# An antibody interface with a VapC family toxin

The starting design was an antibody Fv that sat against a type II toxin-antitoxin system VapC family toxin from a Nitrososphaerota archaeon, mainly through its heavy-chain loops.

Target: MPYLLDASALLNIIISRGQKALDVVRGHFVLDLTSYEAGNTLWRLSVLQNKLTIEAVDSTLGVLTKLMEQTKEMNVRNMDLVSIMNVARNERTTFYDSAYIAAAKDRKLTLVTDDGRLSKAASKYVEVRGSAEL

Starting design: VH: EVQLVESGGGLVQPGGSLRLSCAASGFFIILNIIHWVRQAPGKGLEWVAYIIVSVGKTSYADSVKGRFTISADTSKNTAYLQMNSLRAEDTAVYYCAREPLPISSEVTPHLDYWGQGTLVTVSS VL: DIQMTQSPSSLSASVGDRVTITCRASQSISNYLAWYQQKPGKAPKLLIYSASSLQSGVPSRFSGSRSGTDFTLTISSLQPEDFATYYCQQSYDEDVWTFGQGTKVEIK

Co-folded model of the target and the binder:
């Protein structure tokens, strides 16, 4: 059964599963915005928090690229943007987070996220799991 | 599966040295923080040191500062604890443990996987 | 260093009992607290992080809470496999981590 993965789930799978990360993510869905979110997280860990070197970030982005090639990408532009905004308004969450909720709801997918705020908001609409449960 | 396996413990005289190894499998240590935590016989847990593996930043408990050095070799996916000028009070089981990088900024630091430990006995 | 004081140091309880263990920090540590379980001869196992977040795979009978500098681990209905020693640990000080002294939970 395919899942919808957000950036937090993908990055935690890379961190936690090493070489097996590919097998874990194969055939699941991501959004077009997922790479932007993952890149921004790696930027924060490196630039703001000094916990990854530039080389480690670049290597991780390479792994992320390979993982995402084995996923199915959903594009926010092909979704009902008004519906996404309604979720964002109702849950007082970002448009980005609401795109995941709307995409999962529309395709009847379980959302996999390790972001607590997204998990809480999404659980009102779809099944939610953490990446460790995969 | 995530595993941490410690090795290198044993019997050593006061003033002696030992190097402990923490071999990781199922994840990349370069994307993580590695800690050493020790437990003297019949006593509680005592934090010893950590290394932020990618950048090489380290920190030590006052009780070991200047005597112990934590390091990592990412090509071997292994962390090390070099223990010098050993004392009787350093006698303990030494655990290595993983602190995952904080992908979600609201998650506070914690140790999610631990090795089974290696015994270091410092006795004359 | 931030001191973590656990109480009680030990307790006896029966299967099915509600068990409460308290940890007090010597200063504010926000929610930078984790709880670990350790059985004799075994490595510690993470139960709770960020004061109240349950680690994956940990039974829902475990919960954590915070009131100021007081932190509580609760086991709602004690099971035979829960007889162990429990440790709290602060990570607020990014340079020096400290554990509480431990609470041993024994069968009555």
């Amino acid at each position: 059964m395919p899942y919808l993965l957000d950036a937090s789930a993908l990055l935690n799978i890379i961190i936690s599963r090493g070489q097996k990360a590919l097998d874990v993510v194969r055939g699941h869905f991501v959004l077009d915005l997922t790479s932007y979110e993952a890149g921004n997280t790696l930027w924060r860990l490196s630039v703001l928090q000094n916990k990854l070197t530039i080389e480690a970030v670049d290597s991780t982005l390479g792994v992320l690229t390979k993982l995402m090639e084995q996923t199915k990408e959903m594009n926010v532009r092909n979704m009902d943007l008004v519906s996404i905004m309604n979720v964002a308004r109702n849950e007082r969450t970002t448009f980005y987070d609401s795109a995941y909720i709307a995409a999962a709801k529309d395709r009847k997918l379980t959302l996999v996220t390790d972001d607590g705020r997204l998990s809480k908001a999404a659980s009102k609409y779809v099944e939610v799991r953490g990446s460790a449960e995969l | 599966e995530v595993q941490l396996v410690e090795s290198g413990g044993g019997l050593v005289q006061p003033g002696g040295s030992l190097r402990l190894s923490c071999a990781a499998s199922g994840f990349f240590i370069i994307l993580n923080i590695i800690h050493w935590v020790r437990q003297a016989p019949g006593k509680g847990l005592e934090w010893v040191a950590y290394i932020i593996v990618s950048v090489g930043k380290t920190s030590y408990a006052d009780s070991v500062k200047g005597r112990f050095t934590i390091s990592a070799d990412t090509s071997k996916n292994t962390a090390y604890l070099q223990m010098n000028s050993l004392r009787a009070e350093d006698t303990a089981v030494y655990y290595c443990a993983r602190e995952p990088l904080p992908i979600s900024s609201e998650v506070t630091p914690h140790l999610d996987y631990w090795g089974q430990g290696t015994l270091v006995t410092v006795s004359s | 260093d931030i001191q973590m004081t656990q109480s009680p140091s030990s307790l006896s309880a029966s299967v099915g009992d509600r068990v409460t263990i308290t940890c007090r920090a010597s200063q504010s540590i926000s929610n930078y607290l984790a709880w670990y379980q350790q059985k004799p001869g075994k490595a510690p196992k993470l139960l709770i992080y960020s004061a109240s977040s349950l680690q994956s795979g940990v039974p829902s009978r475990f919960s954590g809470s915070r009131s100021g500098t007081d932190f509580t681990l609760t086991i709602s209905s004690l099971q035979p496999e829960d007889f162990a020693t429990y440790y709290c640990q602060q990570s607020y000080d990014e340079d020096v981590w400290t554990f509480g002294q431990g609470t041993k939970v024994e069968i009555k």

With each chain numbered sequentially, heavy-chain CDR-H1 lay against target Ile15, Ser16 and Gly18, and CDR-H2 covered target Asn50 to Thr53. CDR-H3 spanned the target helices bearing Leu11 and Arg44 and reached Asp114 to Gly116. All structures and outcomes were computed, and none was measured in a laboratory. Each design was compared with the baseline, the best design up to that point.

## The CDR-H2 contact and its surroundings

The first mutation, heavy-chain S54G, removed a side chain that rested on target Leu52 and hydrogen-bonded to the backbone and side chain of Thr53. The predicted loss was large. Glycine only grazed target Lys51 to Thr53, suggesting that the serine hydroxyl had anchored the loop.

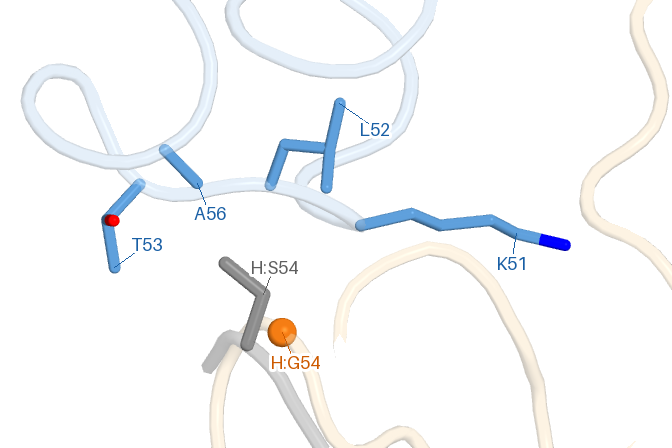
Heavy-chain S54G is shown with the old side chain in gray, the new residue in orange and target Lys51, Leu52, Thr53 and Ala56 in blue. Dashes in these pictures mark polar contacts in a single prediction; some don't hold up in repeat predictions, and the text doesn't count them.

Heavy-chain R98H replaced an arginine that brushed target Ile15 and Ser16. The design scored about level with the baseline and was not kept. Histidine made no lasting target contact, but there had apparently been little to lose.

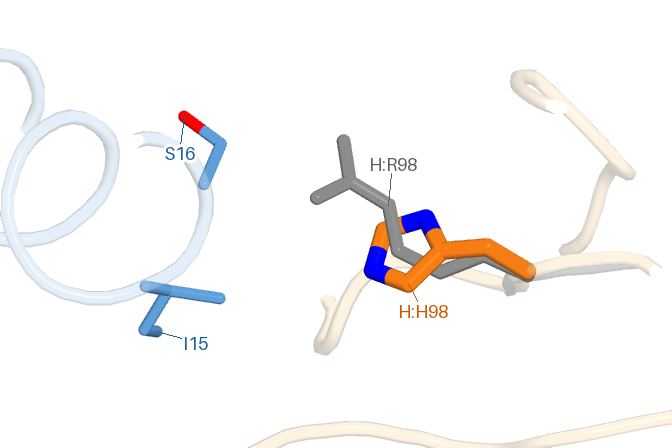
Heavy-chain R98H is shown beside target Ile15 and Ser16.

Heavy-chain S54Y/L101W changed the serine bonded to target Thr53 and a CDR-H3 leucine lying on target Leu45, Lys51 and Leu52. It was a far poorer predicted binder, with no reliable placement on the target. The aromatic rings may have been too bulky, although their effects could not be separated.

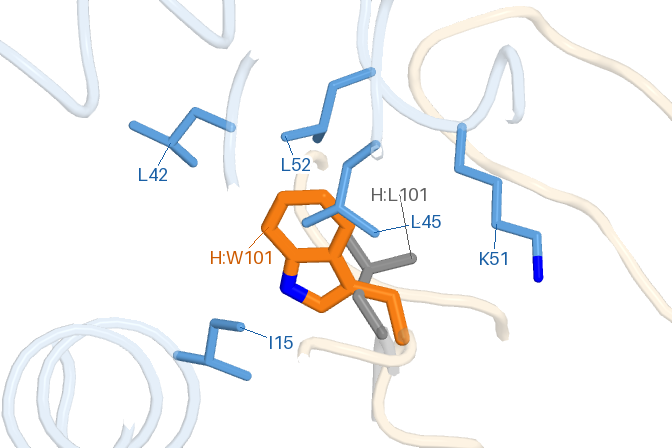
Heavy-chain L101W is laid onto the earlier pose near target Leu45, Lys51 and Leu52.

In heavy-chain F28L/I52W, the original phenylalanine had touched target Gly18, and the isoleucine target Lys51. The design scored far below the baseline. Its position was uncertain, so contacts could not show which mutation was responsible.

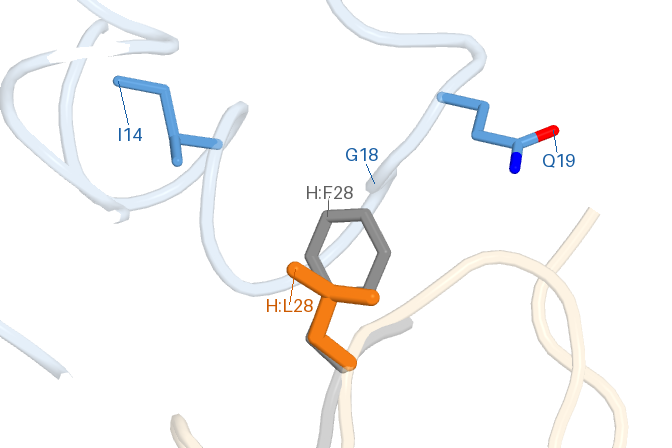
Heavy-chain F28L is shown with target Ile14, Gly18 and Gln19.

Heavy-chain L101Q put a polar amide where leucine had met target Leu45, Lys51 and Leu52. This was expected to reduce affinity sharply, and no dependable binding mode emerged. The target leucines and the lysine's hydrocarbon stem probably favored a nonpolar partner.

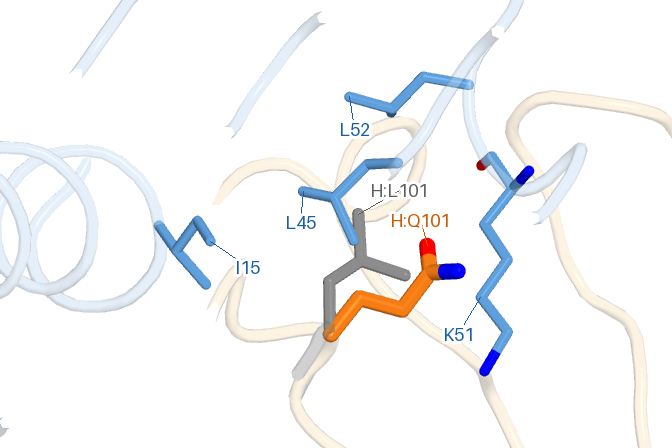
Heavy-chain L101Q is overlaid on the earlier pose with target Ile15, Leu45, Lys51 and Leu52.

Heavy-chain I52D/V55P altered the isoleucine on target Lys51 and a valine spanning target Asn50 to Leu52. A large predicted loss followed, and the complex could not be modelled with confidence. Aspartate might have paired with the lysine, but lost nonpolar contact or proline's backbone restriction may have outweighed any attraction.

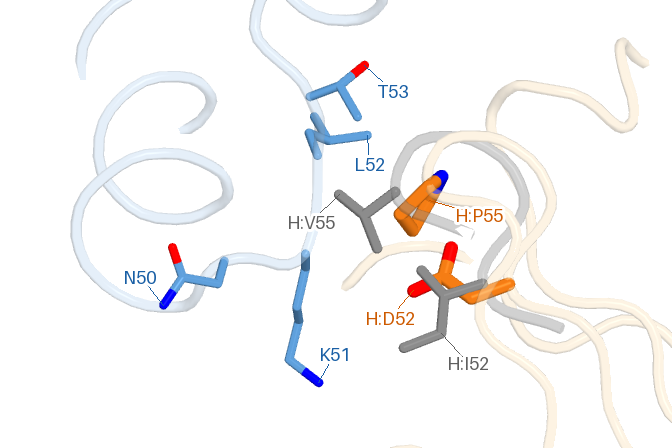
Heavy-chain I52D/V55P is shown against target Asn50 to Thr53.

Heavy-chain S54G, again removing the hydroxyl at target Thr53, was next combined with light-chain S56Q, at a CDR-L2 serine that skimmed target Ala132 and Glu133. The design scored below the baseline. Glycine again made only faint contact, while the glutamine settled on Ala132 and Glu133, and heavy-chain Ile30 met target Ala56. The loss was smaller than with S54G alone, suggesting partial compensation by the glutamine.

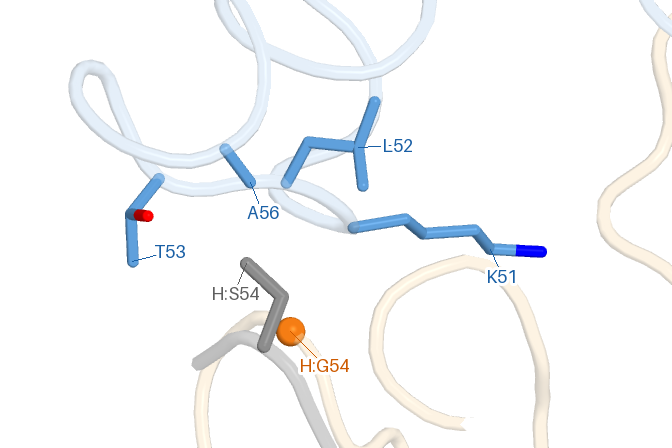
Heavy-chain S54G is shown near target Lys51, Leu52, Thr53 and Ala56.

## CDR-H1 and the tip of CDR-H3

Heavy-chain I33Y/S105D replaced a CDR-H1 isoleucine with no stable target contact and a CDR-H3 serine that grazed target Arg44. The modelled interface improved, and this design became the baseline. The tyrosine hydrogen-bonded to target Lys51, whereas the aspartate found no steady partner. Heavy-chain Ile30 gained contact with target Ala56, and heavy-chain Arg98 lay against target Ser16 and bonded to its backbone, although heavy-chain Pro102 lost its backbone bond to Arg44. Tyrosine's longer reach may have helped, but neither mutation was tried alone.

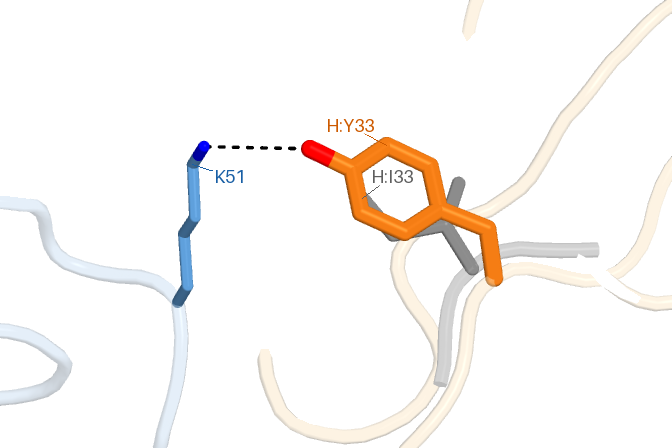
Heavy-chain I33Y is shown with target Lys51.

Heavy-chain I103L/E106D made conservative changes in CDR-H3. The isoleucine had nestled among target Ser8, Leu11, Asn12, Ile15 and Thr41, its backbone bonded to Arg44. The glutamate had bonded to the backbone of target Gly116 and Arg117, near the similarly charged Asp115. The pair was expected to reduce affinity. Leucine kept the same partners, while aspartate lost the Arg117 bond and the packing against Gly116. Either leucine's different branching or aspartate's shorter reach could have been responsible.

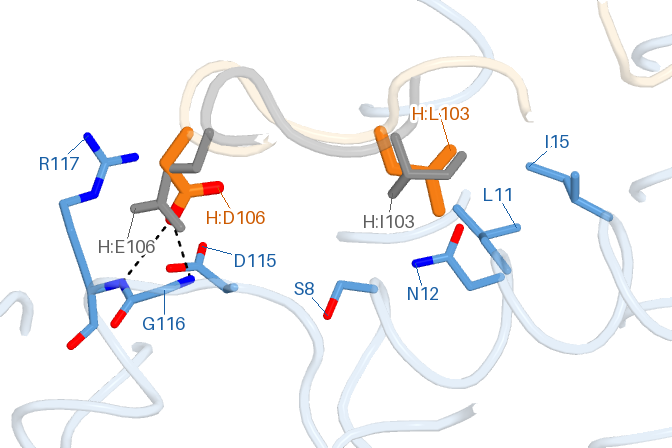
Heavy-chain I103L/E106D is shown with target Ser8, Leu11, Asn12, Ile15 and Asp115 to Arg117.

Heavy-chain F27N/I103E changed that same isoleucine and a phenylalanine lightly touching target Ile15, Ser16 and Gly18. The design scored far below the baseline and had no credible placement. Burying a charge beside target Leu11 and Ile15 was a plausible cause, though F27N may have contributed.

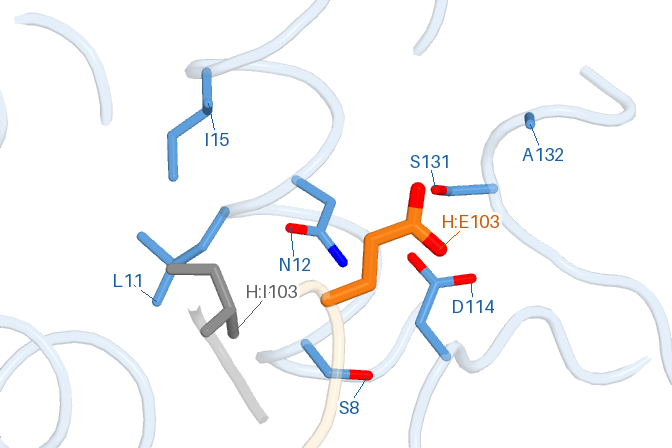
Heavy-chain I103E is laid onto the earlier pose among target Ser8, Leu11, Asn12 and Ile15.

Heavy-chain E106D, at the contact with target Gly116 and Arg117, returned alongside light-chain E94P, at a CDR-L3 position with no regular target partner. Predicted affinity was essentially unchanged, and the baseline stood. Aspartate retained the backbone bonds this time, and the new proline remained unengaged. Hydrogen bonds also returned from heavy-chain Pro102 to target Arg44 and from heavy-chain Ser104 to target Asp114. This tolerance pointed tentatively to I103L as the cause of the I103L/E106D loss.

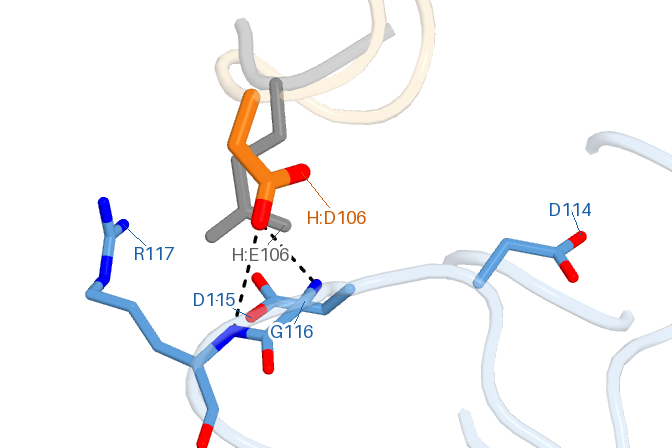
Heavy-chain E106D is shown beside target Asp114 to Arg117.

## Around target Lys51 and Ile15

Heavy-chain I52L moved the branch point of a side chain resting on target Lys51. It brought a predicted gain and was carried forward. Leucine still lay on the lysine, while heavy-chain Tyr33 lost its bond to that residue and heavy-chain Ile103 lost contact with target Ile15. These contacts did not explain the gain.

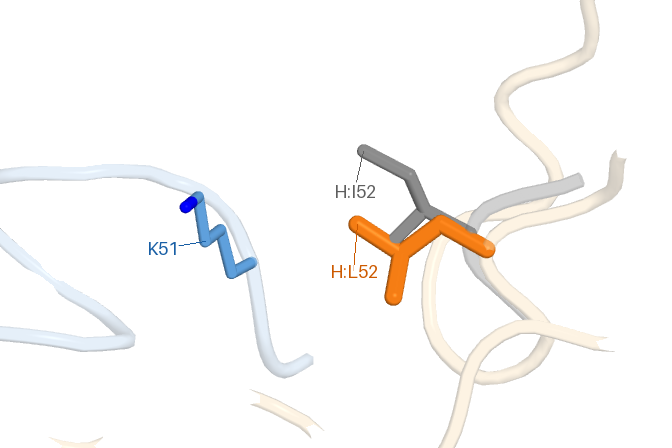
Heavy-chain I52L is shown against target Lys51.

Heavy-chain F28L/I30V shrank the phenylalanine on target Gly18 and Gln19 and the isoleucine on target Ala56. The modelled interface deteriorated greatly. The new leucine merely brushed target Ile15, and the valine target Leu52. Heavy-chain Asn32 lost its bond to target Ile15, and light-chain Ser56 left target Ala132, although heavy-chain Pro102 and Ile103 gained packing. The smaller side chains probably let the antibody shift.

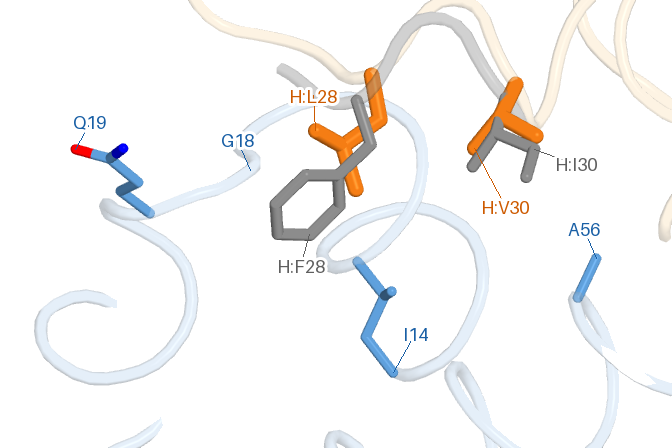
Heavy-chain F28L/I30V is shown with target Ile14, Gly18, Gln19 and Ala56.

Heavy-chain N32Y/S54K replaced small polar residues hydrogen-bonded to target Ile15 and Thr53, respectively. The result was a much poorer predicted binder whose orientation was unresolved. Larger side chains presumably could not reproduce those close bonds, though either mutation might have sufficed.

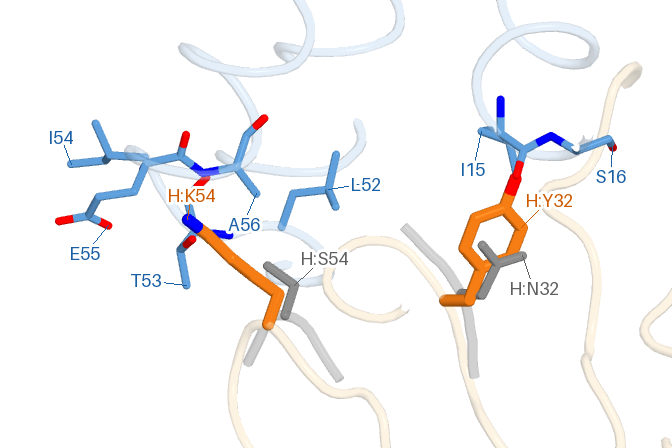
Heavy-chain N32Y/S54K is overlaid on the earlier pose near target Ile15, Ser16 and Leu52 to Ala56.

Heavy-chain P102A exchanged a CDR-H3 proline in marginal contact with target Leu45 and Lys51. The mutation was expected to enhance affinity and entered the baseline. Alanine only grazed Leu45, so direct contact offered no explanation. Removing the proline ring may have let the loop settle more comfortably.

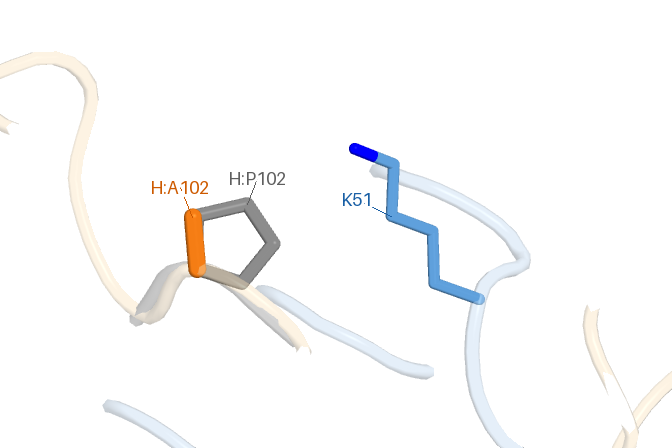
Heavy-chain P102A is shown near target Lys51.

Heavy-chain L52Q/E106D changed the leucine on target Lys51 and the glutamate bonded to target Gly116. The design scored below the baseline. Glutamine traded packing for a bond to the lysine's backbone, aspartate scarcely reached Gly116, and heavy-chain Ile103 swapped target Thr41 for Leu45. Since E106D had once been tolerated, lost nonpolar contact at Lys51 was a reasonable suspect, but the aspartate could not be excluded.

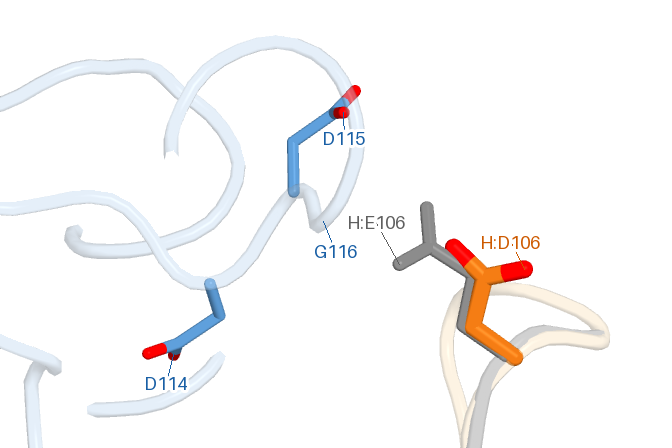
Heavy-chain E106D is shown with target Asp114, Asp115 and Gly116.

Heavy-chain R98L replaced the arginine that now rested on target Ser16 and bonded to its backbone. The predicted loss was large. Leucine made no persistent contact, and the bonds from heavy-chain Asn32 to target Ile15 and from light-chain Ser56 to target Ala132 disappeared. The contrast with the neutral R98H suggested that arginine mattered more once engaged, or that polar histidine was the more acceptable substitute.

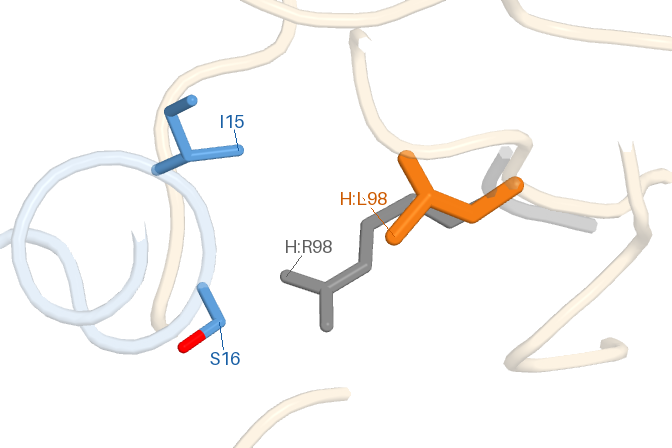
Heavy-chain R98L is shown beside target Ile15 and Ser16.

## The interface as a whole

The best design carried heavy-chain I33Y/I52L/P102A/S105D with the light chain unchanged. It scored far above the starting design, and its interface was predicted with confidence.

Final design: VH: EVQLVESGGGLVQPGGSLRLSCAASGFFIILNYIHWVRQAPGKGLEWVAYILVSVGKTSYADSVKGRFTISADTSKNTAYLQMNSLRAEDTAVYYCAREPLAISDEVTPHLDYWGQGTLVTVSS VL: DIQMTQSPSSLSASVGDRVTITCRASQSISNYLAWYQQKPGKAPKLLIYSASSLQSGVPSRFSGSRSGTDFTLTISSLQPEDFATYYCQQSYDEDVWTFGQGTKVEIK

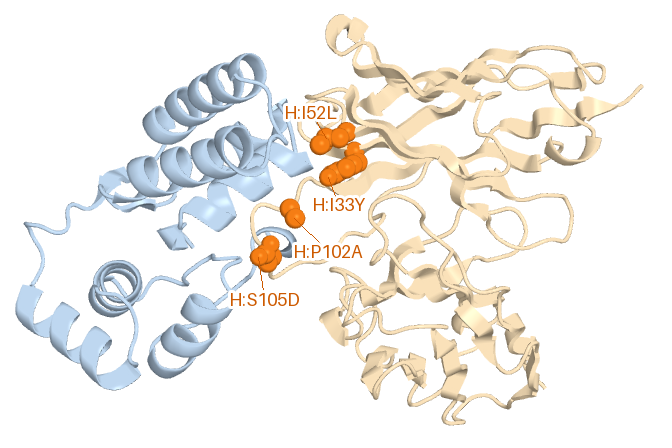
The final complex is shown with the target in pale blue, the binder in pale orange and the side chains that differ from the start as orange spheres.

The predictions favored medium-sized aliphatic side chains at the heart of the interface. Heavy-chain Leu52, Val55 and Leu101 covered the patch formed by target Lys51 and Leu52, while heavy-chain Ile103 lay among target Ser8, Leu11, Asn12 and Thr41. At the edge, they favored keeping the bulk of heavy-chain Phe28 and Ile30, judged as a pair. They also preferred alanine to proline at heavy-chain position 102, and heavy-chain Tyr33 and Asp105 together, although none of these made steady contact in the final model.

Around this packing, the predictions favored polar side chains able to reach the target backbone, most clearly heavy-chain Ser54 at target Thr53 and heavy-chain Arg98 at target Ser16. Heavy-chain Asn32 and Glu106 and light-chain Ser56 made similar bonds, with less evidence that they were needed. The changes to avoid were removing the Ser54 hydroxyl, replacing the engaged Arg98 with a nonpolar residue and making Leu101 polar. On the weaker evidence of paired mutations, the predictions also disfavored polar or charged residues at heavy-chain positions 52 and 103, and large aromatics at heavy-chain positions 32, 52, 54 and 101.